The target is an ankyrin repeat protein from Moumouvirus.

Target sequence: MDNASRFGNINTLNWWLNSGLKLEYSENSIALCYGDSRDVLNWWINSDLTIKIPNNIIPLLCKEKNVIMLDWWLKSGLKFKFDSDEILRIIYNDLDPDNYHNILKCFENNHIKLGEYKE

Starting nanobody, numbered sequentially along the chain: EVQLLESGGGLVQPGGSLRLSCAASGRTSSINAQGWFRQAPGKGREFVATIFVISGATYYGDSVKGRFTISRDNSKNTAYLQMNSLRAEDTAVYYCAALAIIGSTSDGIPLKPYWGQGTQVTVSS

Structure prediction before any mutation:
Amino acid sequence: MDNASRFGNINTLNWWLNSGLKLEYSENSIALCYGDSRDVLNWWINSDLTIKIPNNIIPLLCKEKNVIMLDWWLKSGLKFKFDSDEILRIIYNDLDPDNYHNILKCFENNHIKLGEYKE
Amino acid sequence: EVQLLESGGGLVQPGGSLRLSCAASGRTSSINAQGWFRQAPGKGREFVATIFVISGATYYGDSVKGRFTISRDNSKNTAYLQMNSLRAEDTAVYYCAALAIIGSTSDGIPLKPYWGQGTQVTVSS
């Protein structure tokens, strides 16, 4: 199964929209977590559908190491509630936490302190 | 409800400039972002530019990057699109858009798009 199927392929989304069926919120939430998903977001805007951004978008983006969209949503000014301890656990429960260097830098660049990791 | 009113369109020579305005009214405190899309005849709407209200961060479509600049006067709830070095392919109806937070955020942040009526920009020699 390719990434297009996992990321809510735009052609599949158009097919569902034209069929008259309603899309589930979980499907657009998944599409917003992978890669540079601004094309998918623009598709939703053009569809005139309400877009529900999940409250857990920030830890999901950290888990996916998606720095581009993490920076985008942090700069959006939307007030996402997230637990700094949860984010630190995502980072430090990885076998190689250095894989999260760019995620940590993204929070620093957006002036967000996560604190110290405590088990 | 959010209402958007565009102005500033018109006819201009290639290489010329125009400035579009998009005044928001109604529940303007719910607006998270304002921006522009454009639509040429027989085509779908193309993303042009976005500005986030709180951070001031801006984003542009590839075809206009370096030529167009979006800005916002928060006291007037008005976004501006400065369009420089205009080309024939910039000819379109330009629609202001806003993303507004609607309803409860207890299980997510619901964002709804609102659209203006559009203003014609024609670039012709």
């Amino acid at each position: 199964m390719d990434n297009a199927s996992r990321f809510g392929n735009i052609n599949t989304l158009n097919w569902w929209l034209n069929s008259g069926l309603k899309l589930e919120y979980s499907e657009n939430s998944i599409a917003l977590c992978y890669g540079d998903s601004r094309d998918v977001l623009n598709w939703w805007i053009n569809s005139d559908l309400t877009i529900k951004i999940p409250n857990n978008i920030i830890p999901l983006l950290c888990k996916e190491k998606n720095v581009i969209m993490l920076d985008w949503w942090l700069k959006s000014g939307l007030k996402f509630k997230f637990d700094s301890d949860e984010i630190l656990r995502i980072i430090y429960n990885d076998l190689d936490p250095d894989n999260y260097h760019n995620i940590l830098k993204c929070f620093e660049n957006n002036h967000i302190k996560l604190g110290e990791y405590k088990e | 409800e959010v209402q958007l009113l565009e102005s500033g369109g018109g006819l201009v020579q290639p290489g010329g400039s125009l400035r579009l305005s998009c005044a928001a009214s109604g529940r303007t405190s719910s607006i998270n972002a304002q921006g522009w899309f454009r639509q040429a005849p027989g085509k779908g709407r193309e993303f042009v530019a976005t500005i986030f209200v709180i951070s001031g961060a801006t984003y542009y479509g590839d075809s206009v990057k370096g030529r167009f600049t979006i800005s916002r006067d928060n006291s007037k709830n008005t976004a501006y699109l400065q369009m420089n070095s205009l080309r024939a392919e910039d000819t379109a109806v330009y629609y202001c858009a806003a993303l507004a937070i609607i309803g409860s955020t207890s299980d997510g942040i619901p964002l709804k798009p609102y659209w203006g009526q559009g203003t014609q920009v024609t670039v012709s020699s």

All structures and outcomes here are computed predictions, with no experiment behind them.

Carrying N32T/F52T/Y59Q/L111F, the modelled complex appears less stable than the starting one, our working design. Originally, binder Asn32 hydrogen-bonds to the backbone of target Ser76, and Leu111 rests against target Ile53 and Leu78. Binder Phe52 covers target Trp72, Lys75 and Ser76, with Tyr59 also on Trp72. The mutant has no reliable pose, but losing both rings beside that tryptophan is a plausible cost.

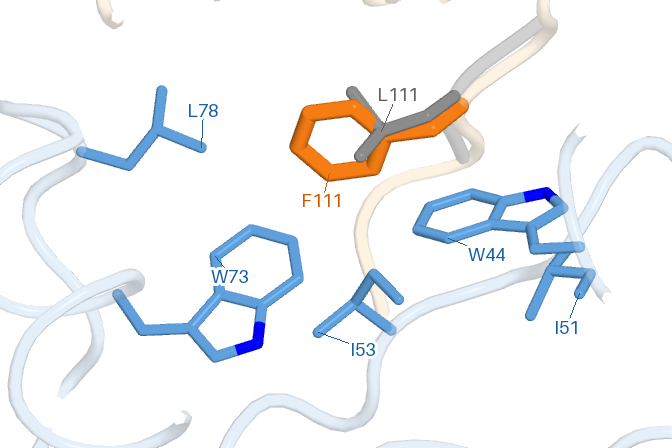
L111F near target Ile51, Ile53 and Leu78, with the old side chain gray, the new one orange and target residues blue. Dashes in these pictures mark polar contacts in a single prediction; the text counts only contacts that most of the models share.

F52A/L99Y/I109L/L111V likely makes the nanobody a much looser binder than the working design. Binder Leu99 normally meets target Ile45, while Ile109 sits against target Leu78 and Phe80. With four hydrophobic contacts reshaped and no convincing placement, the blame can't be divided.

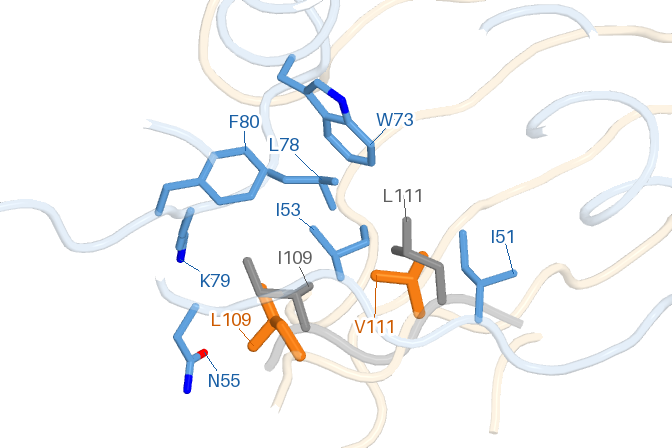
I109L and L111V near target Ile51, Ile53, Leu78 and Phe80.

As a result of D107G/I109L, predicted affinity drops sharply. Glycine cannot replace the salt bridge from binder Asp107 to target Lys52, and leucine branches differently from isoleucine. Either could matter, since the new arrangement is uncertain.

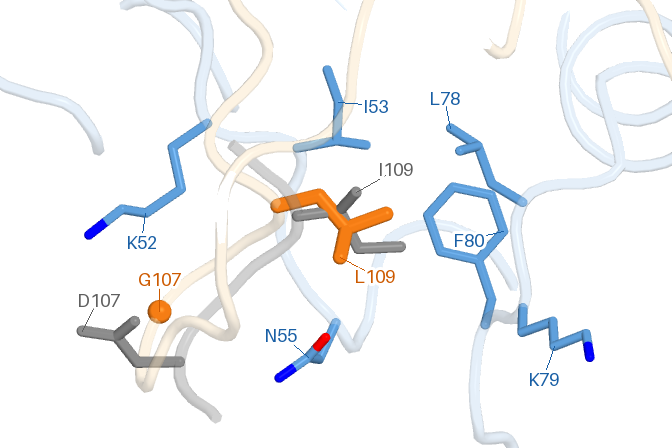
D107G/I109L overlaid on the earlier pose, near target Lys52, Leu78 and Phe80.

The D107W/I109L mutant is expected to associate far less readily than the working design, and also lacks a dependable pose. A tiny and a bulky residue at binder position 107 thus fare alike, but both mutants remove the charge and carry I109L, so those effects remain entangled.

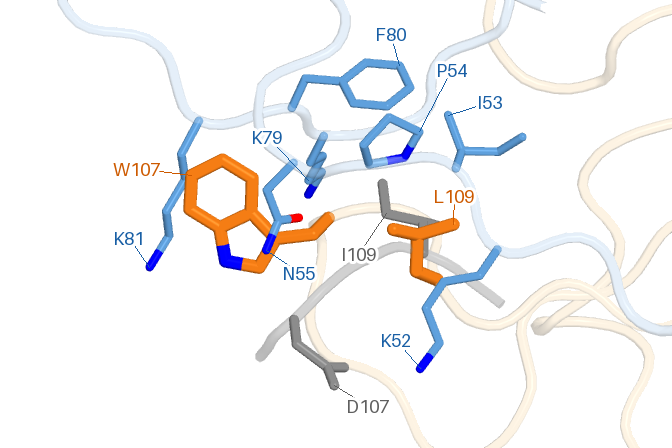
D107W/I109L overlaid on the earlier pose, near target Lys52, Pro54 and Phe80.

With F52Y/D107S/G108A/L111M, the nanobody is predicted to bind far less avidly. The acid facing target Lys52 goes again, and binder Gly108, which only skims target Lys52 through Asn55, loses some flexibility. The other swaps look conservative, but the model settles on no clear complex to check them against.

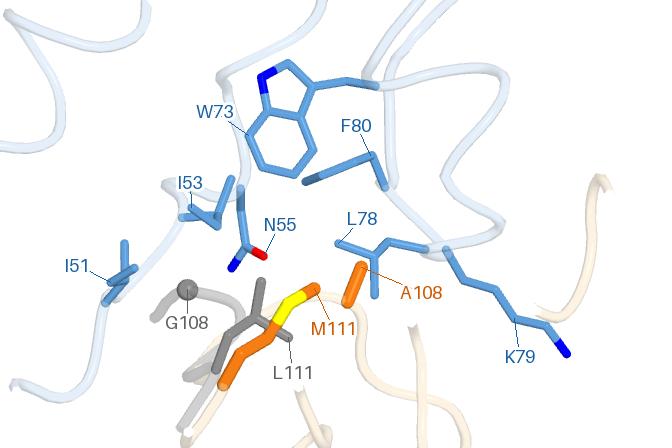
L111M and G108A overlaid on the earlier pose, near target Ile51, Ile53 and Asn55.

Carrying I102H/I109E, the computed complex appears much less stable. Binder Ile102 originally leans on target Thr50. No trustworthy pose emerges, though I suspect the glutamate, since a charge is poorly suited to Ile109's greasy spot beside target Leu78 and Phe80.

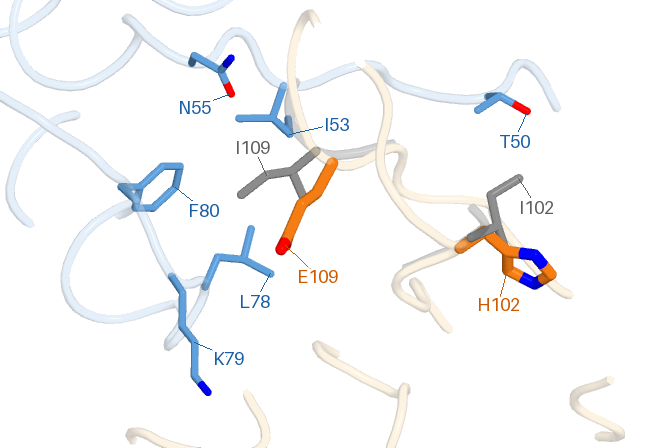
I109E and I102H near target Thr50, Leu78 and Phe80.

F52L/Y59F/I101T/D107E likely loosens binding greatly. Binder Ile101, which touches target Leu78, becomes smaller and more polar, and position 52 loses its ring. Keeping an acid at 107 is not enough to save this combination, whose contacts remain unresolved.

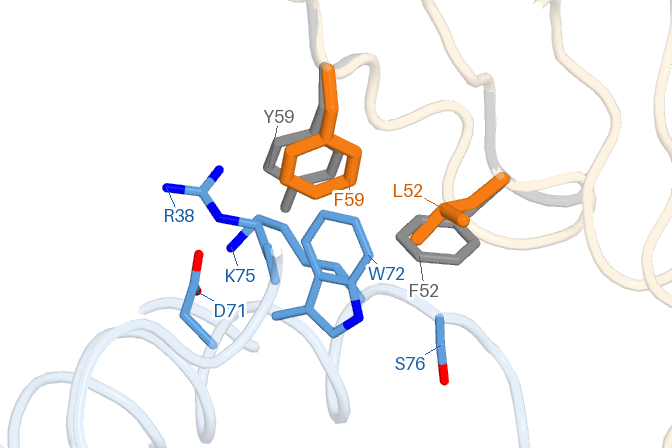
F52L and Y59F overlaid on the earlier pose, near target Trp72, Lys75 and Ser76.

With I54Y/L111S/K112G/P113E, computed affinity falls steeply. In the working design, binder Ile54 contacts target Gly77, Lys112 is peripheral, and Pro113 lies against target Ile45 and Asp48. The mutant can't be placed reliably, but serine offers little hydrophobic surface and glutamate might repel Asp48.

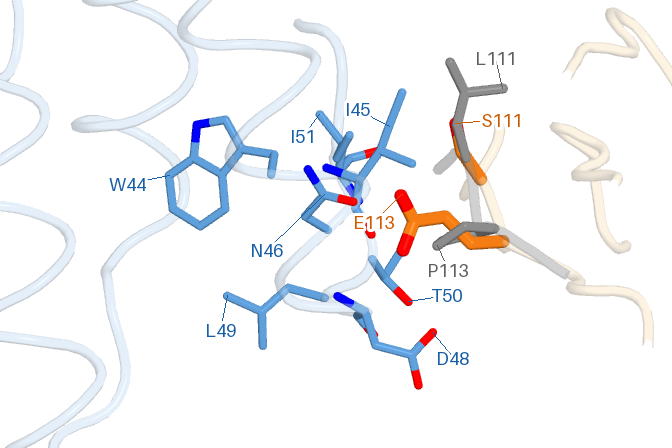
L111S and P113E overlaid on the earlier pose, near target Ile45, Asp48 and Ile51.

The F52W/K112S mutant is predicted to associate much less readily and finds no definite pose. Binder Lys112 only grazes target Asp48 and Thr50, so an oversized ring at 52 is the tempting explanation. Still, the lost positive charge near Asp48 could also count.

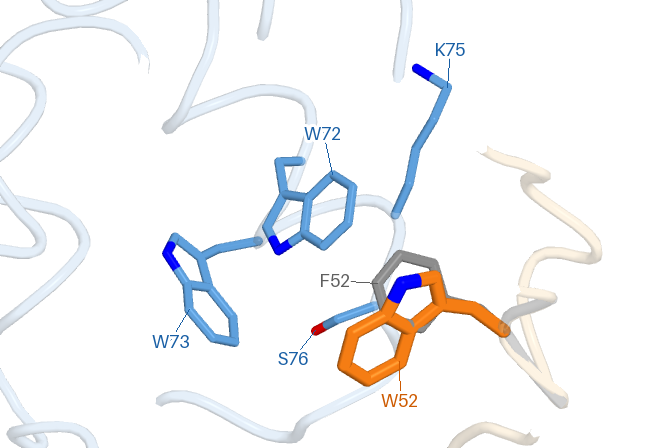
F52W overlaid on the earlier pose, near target Trp72, Lys75 and Ser76.

With N32D/F52L/Y59E/T105D, the model suggests far less avid binding. Both binder rings on target Trp72 disappear, and three acids arrive, one replacing Thr105 at the fringe near target Asn55. Lost packing may contribute, although the pose is too doubtful to tell.

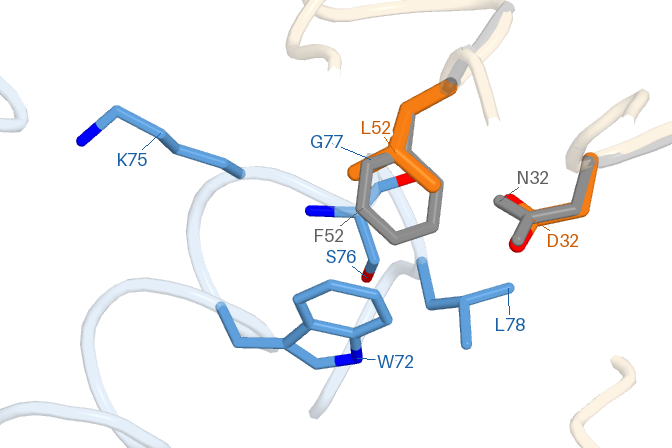
F52L and N32D overlaid on the earlier pose, near target Trp72, Ser76 and Leu78.

Carrying I54P/Y59F/G108T/P113E, the predicted complex appears far less stable. Proline and threonine restrict two binder loops, and glutamate again replaces the proline next to target Asp48. These are only possible causes, as no credible placement emerges.

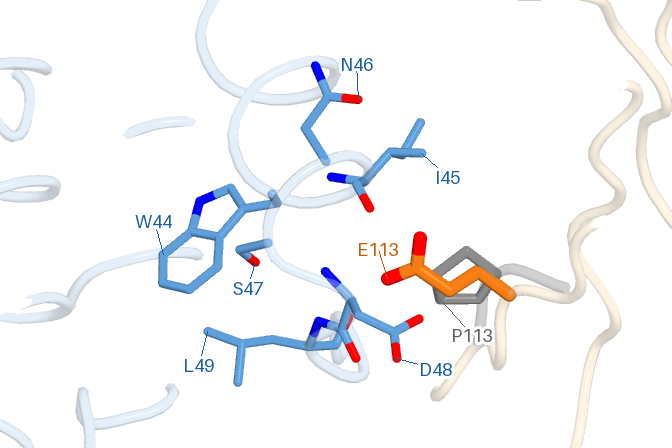
P113E overlaid on the earlier pose, near target Ile45 and Asp48.

G103D/P110D likely makes the nanobody a tighter binder, and this becomes the working design. Binder Pro110 only brushed the target. Asp110 now forms a salt bridge with target Lys52, hydrogen-bonds to Tyr25 and rests on Thr50. Meanwhile, binder Asp107 gives up its own bridge to Lys52, and Leu111 loses contact with target Ile53. Position 103 has no lasting contact before or after, so Asp110 is the likelier contributor, though it is not tested alone.

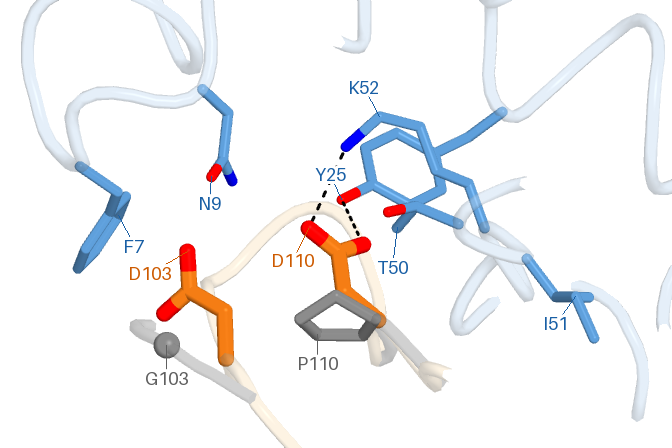
P110D and G103D near target Tyr25, Thr50 and Lys52, with the old binder overlaid on the new pose.

As a result of F52L/D107Q, predicted affinity decreases. Binder Leu52 still reaches target Trp72 and Lys75 but misses Ser76. Gln107 keeps Asp107's backbone hydrogen bond with target Asn55 but loses its packing on Tyr25. Binder Leu111 shifts from target Leu78 to Trp73, and binder Thr50 picks up Trp72, apparently without making up for the losses.

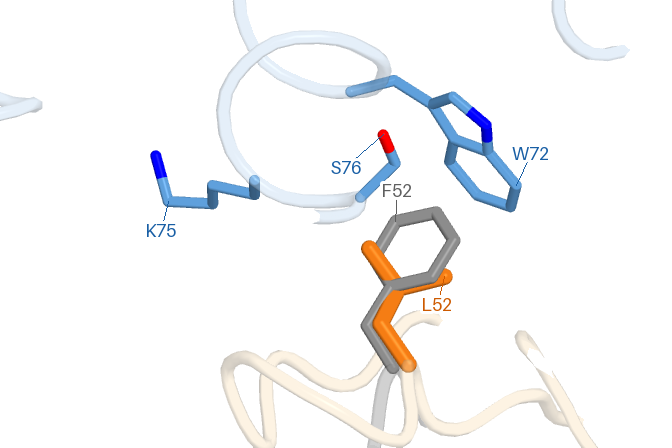
F52L near target Trp72, Lys75 and Ser76.

The A33S/G108F/L111I/P113T mutant is expected to associate more readily and takes over as the working design. Where glycine offered almost nothing, binder Phe108 lays a ring against target Lys52 and Pro54, whose hydrocarbon portions suit it. Ile111 retains the backbone hydrogen bond with target Ile51 but leaves Leu78, and Thr113 keeps target Ile45 but not Asp48. Binder position 33 has no stable contact either way, and Ser106 loses its backbone bond to target Asn55.

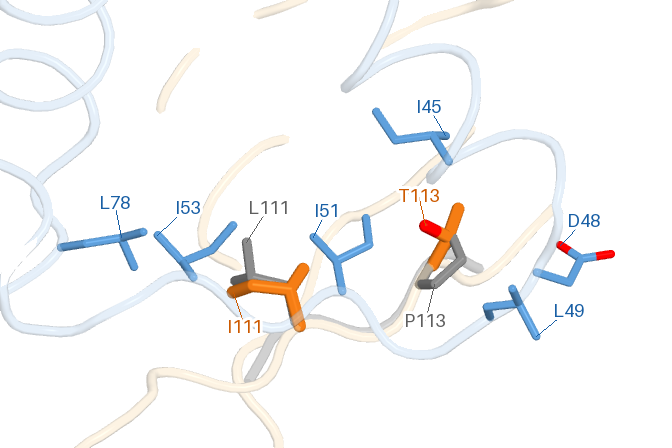
L111I and P113T near target Ile45, Asp48, Ile51 and Leu78.

With F108G/T113P, the nanobody is predicted to bind less avidly. Undoing these two swaps removes the ring's packing, the salt bridge from binder Asp110 and the backbone bond from Asp107. Several contacts return, including binder Pro113 with target Asp48, Ser106 with Asn55, and Ile111 with Ile53 and Leu78, yet they seem not to compensate. Phe108 and Thr113 therefore look useful as a pair, and the contacts point toward the ring.

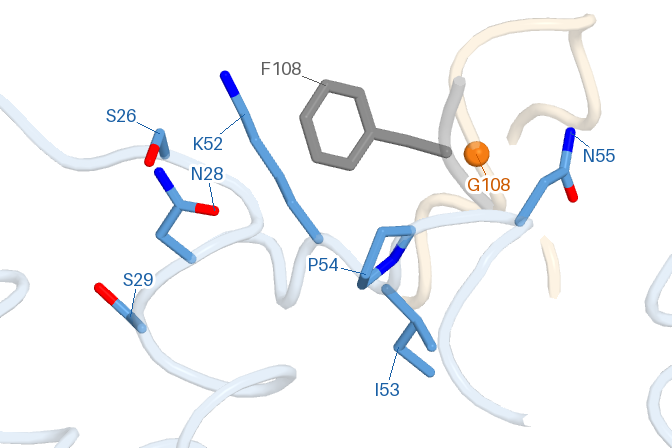
F108G near target Lys52, Pro54 and Asn55.

Carrying N32Y/Y59I/D110I/T113A, the modelled complex appears much less stable than the working design. Binder Tyr32 packs against target Trp73, Ser76 and Leu78 but loses the hydrogen bond to Ser76. Ile110 keeps target Thr50 but cannot form a salt bridge with Lys52. Ile59 holds target Trp72 and adds Lys75, while Ala113 stays on Ile45. Elsewhere, among other shifts, binder Trp115 loses its hydrogen bond to target Asp48, and Ile109 trades Leu78 for Ile53. Extra packing seems a poor exchange for these polar links.

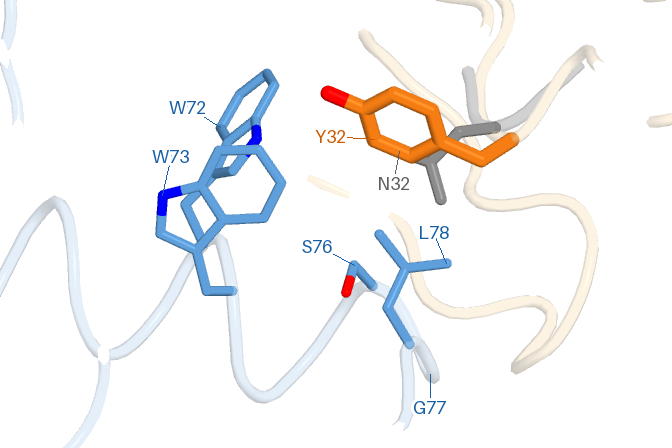
N32Y near target Trp73, Ser76 and Leu78.

The best design overall carries A33S/G103D/G108F/P110D/L111I/P113T. It is predicted to bind far better than the start, with moderate confidence in the interface.

Final sequence: EVQLLESGGGLVQPGGSLRLSCAASGRTSSINSQGWFRQAPGKGREFVATIFVISGATYYGDSVKGRFTISRDNSKNTAYLQMNSLRAEDTAVYYCAALAIIDSTSDFIDIKTYWGQGTQVTVSS

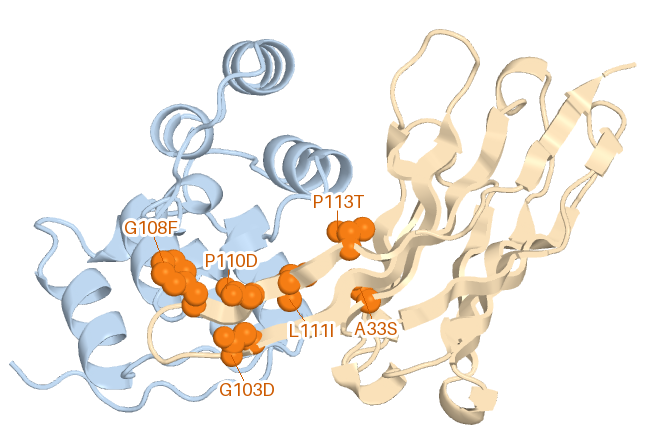
The whole final complex, with the target pale blue, the binder pale orange and changed side chains as orange spheres.

The predictions favor a CDR3 that runs along the target's strand, with binder Ile111, Ile109 and Asp107 pairing backbone to backbone with target Ile51, Ile53 and Asn55. Around target Lys52, they favor an acid at binder 110 and an aromatic ring at 108 that also covers target Pro54.

They also favor hydrophobic cover elsewhere: binder Ile101 and Ile109 on target Leu78, Phe52 and Tyr59 on target Trp72, and Phe37, Leu99 and Trp115 on target Ile45, joined by the small Thr113. Binder Asn32, Ser55 and Trp115 add hydrogen bonds to target Ser76, Lys75 and Asp48.

The models argue against replacing binder Phe52, Asp107 or Ile109, removing the charge at 110, or putting glutamate at 113. Every mutant combines several swaps, so these warnings apply more firmly to the combinations than to any single residue.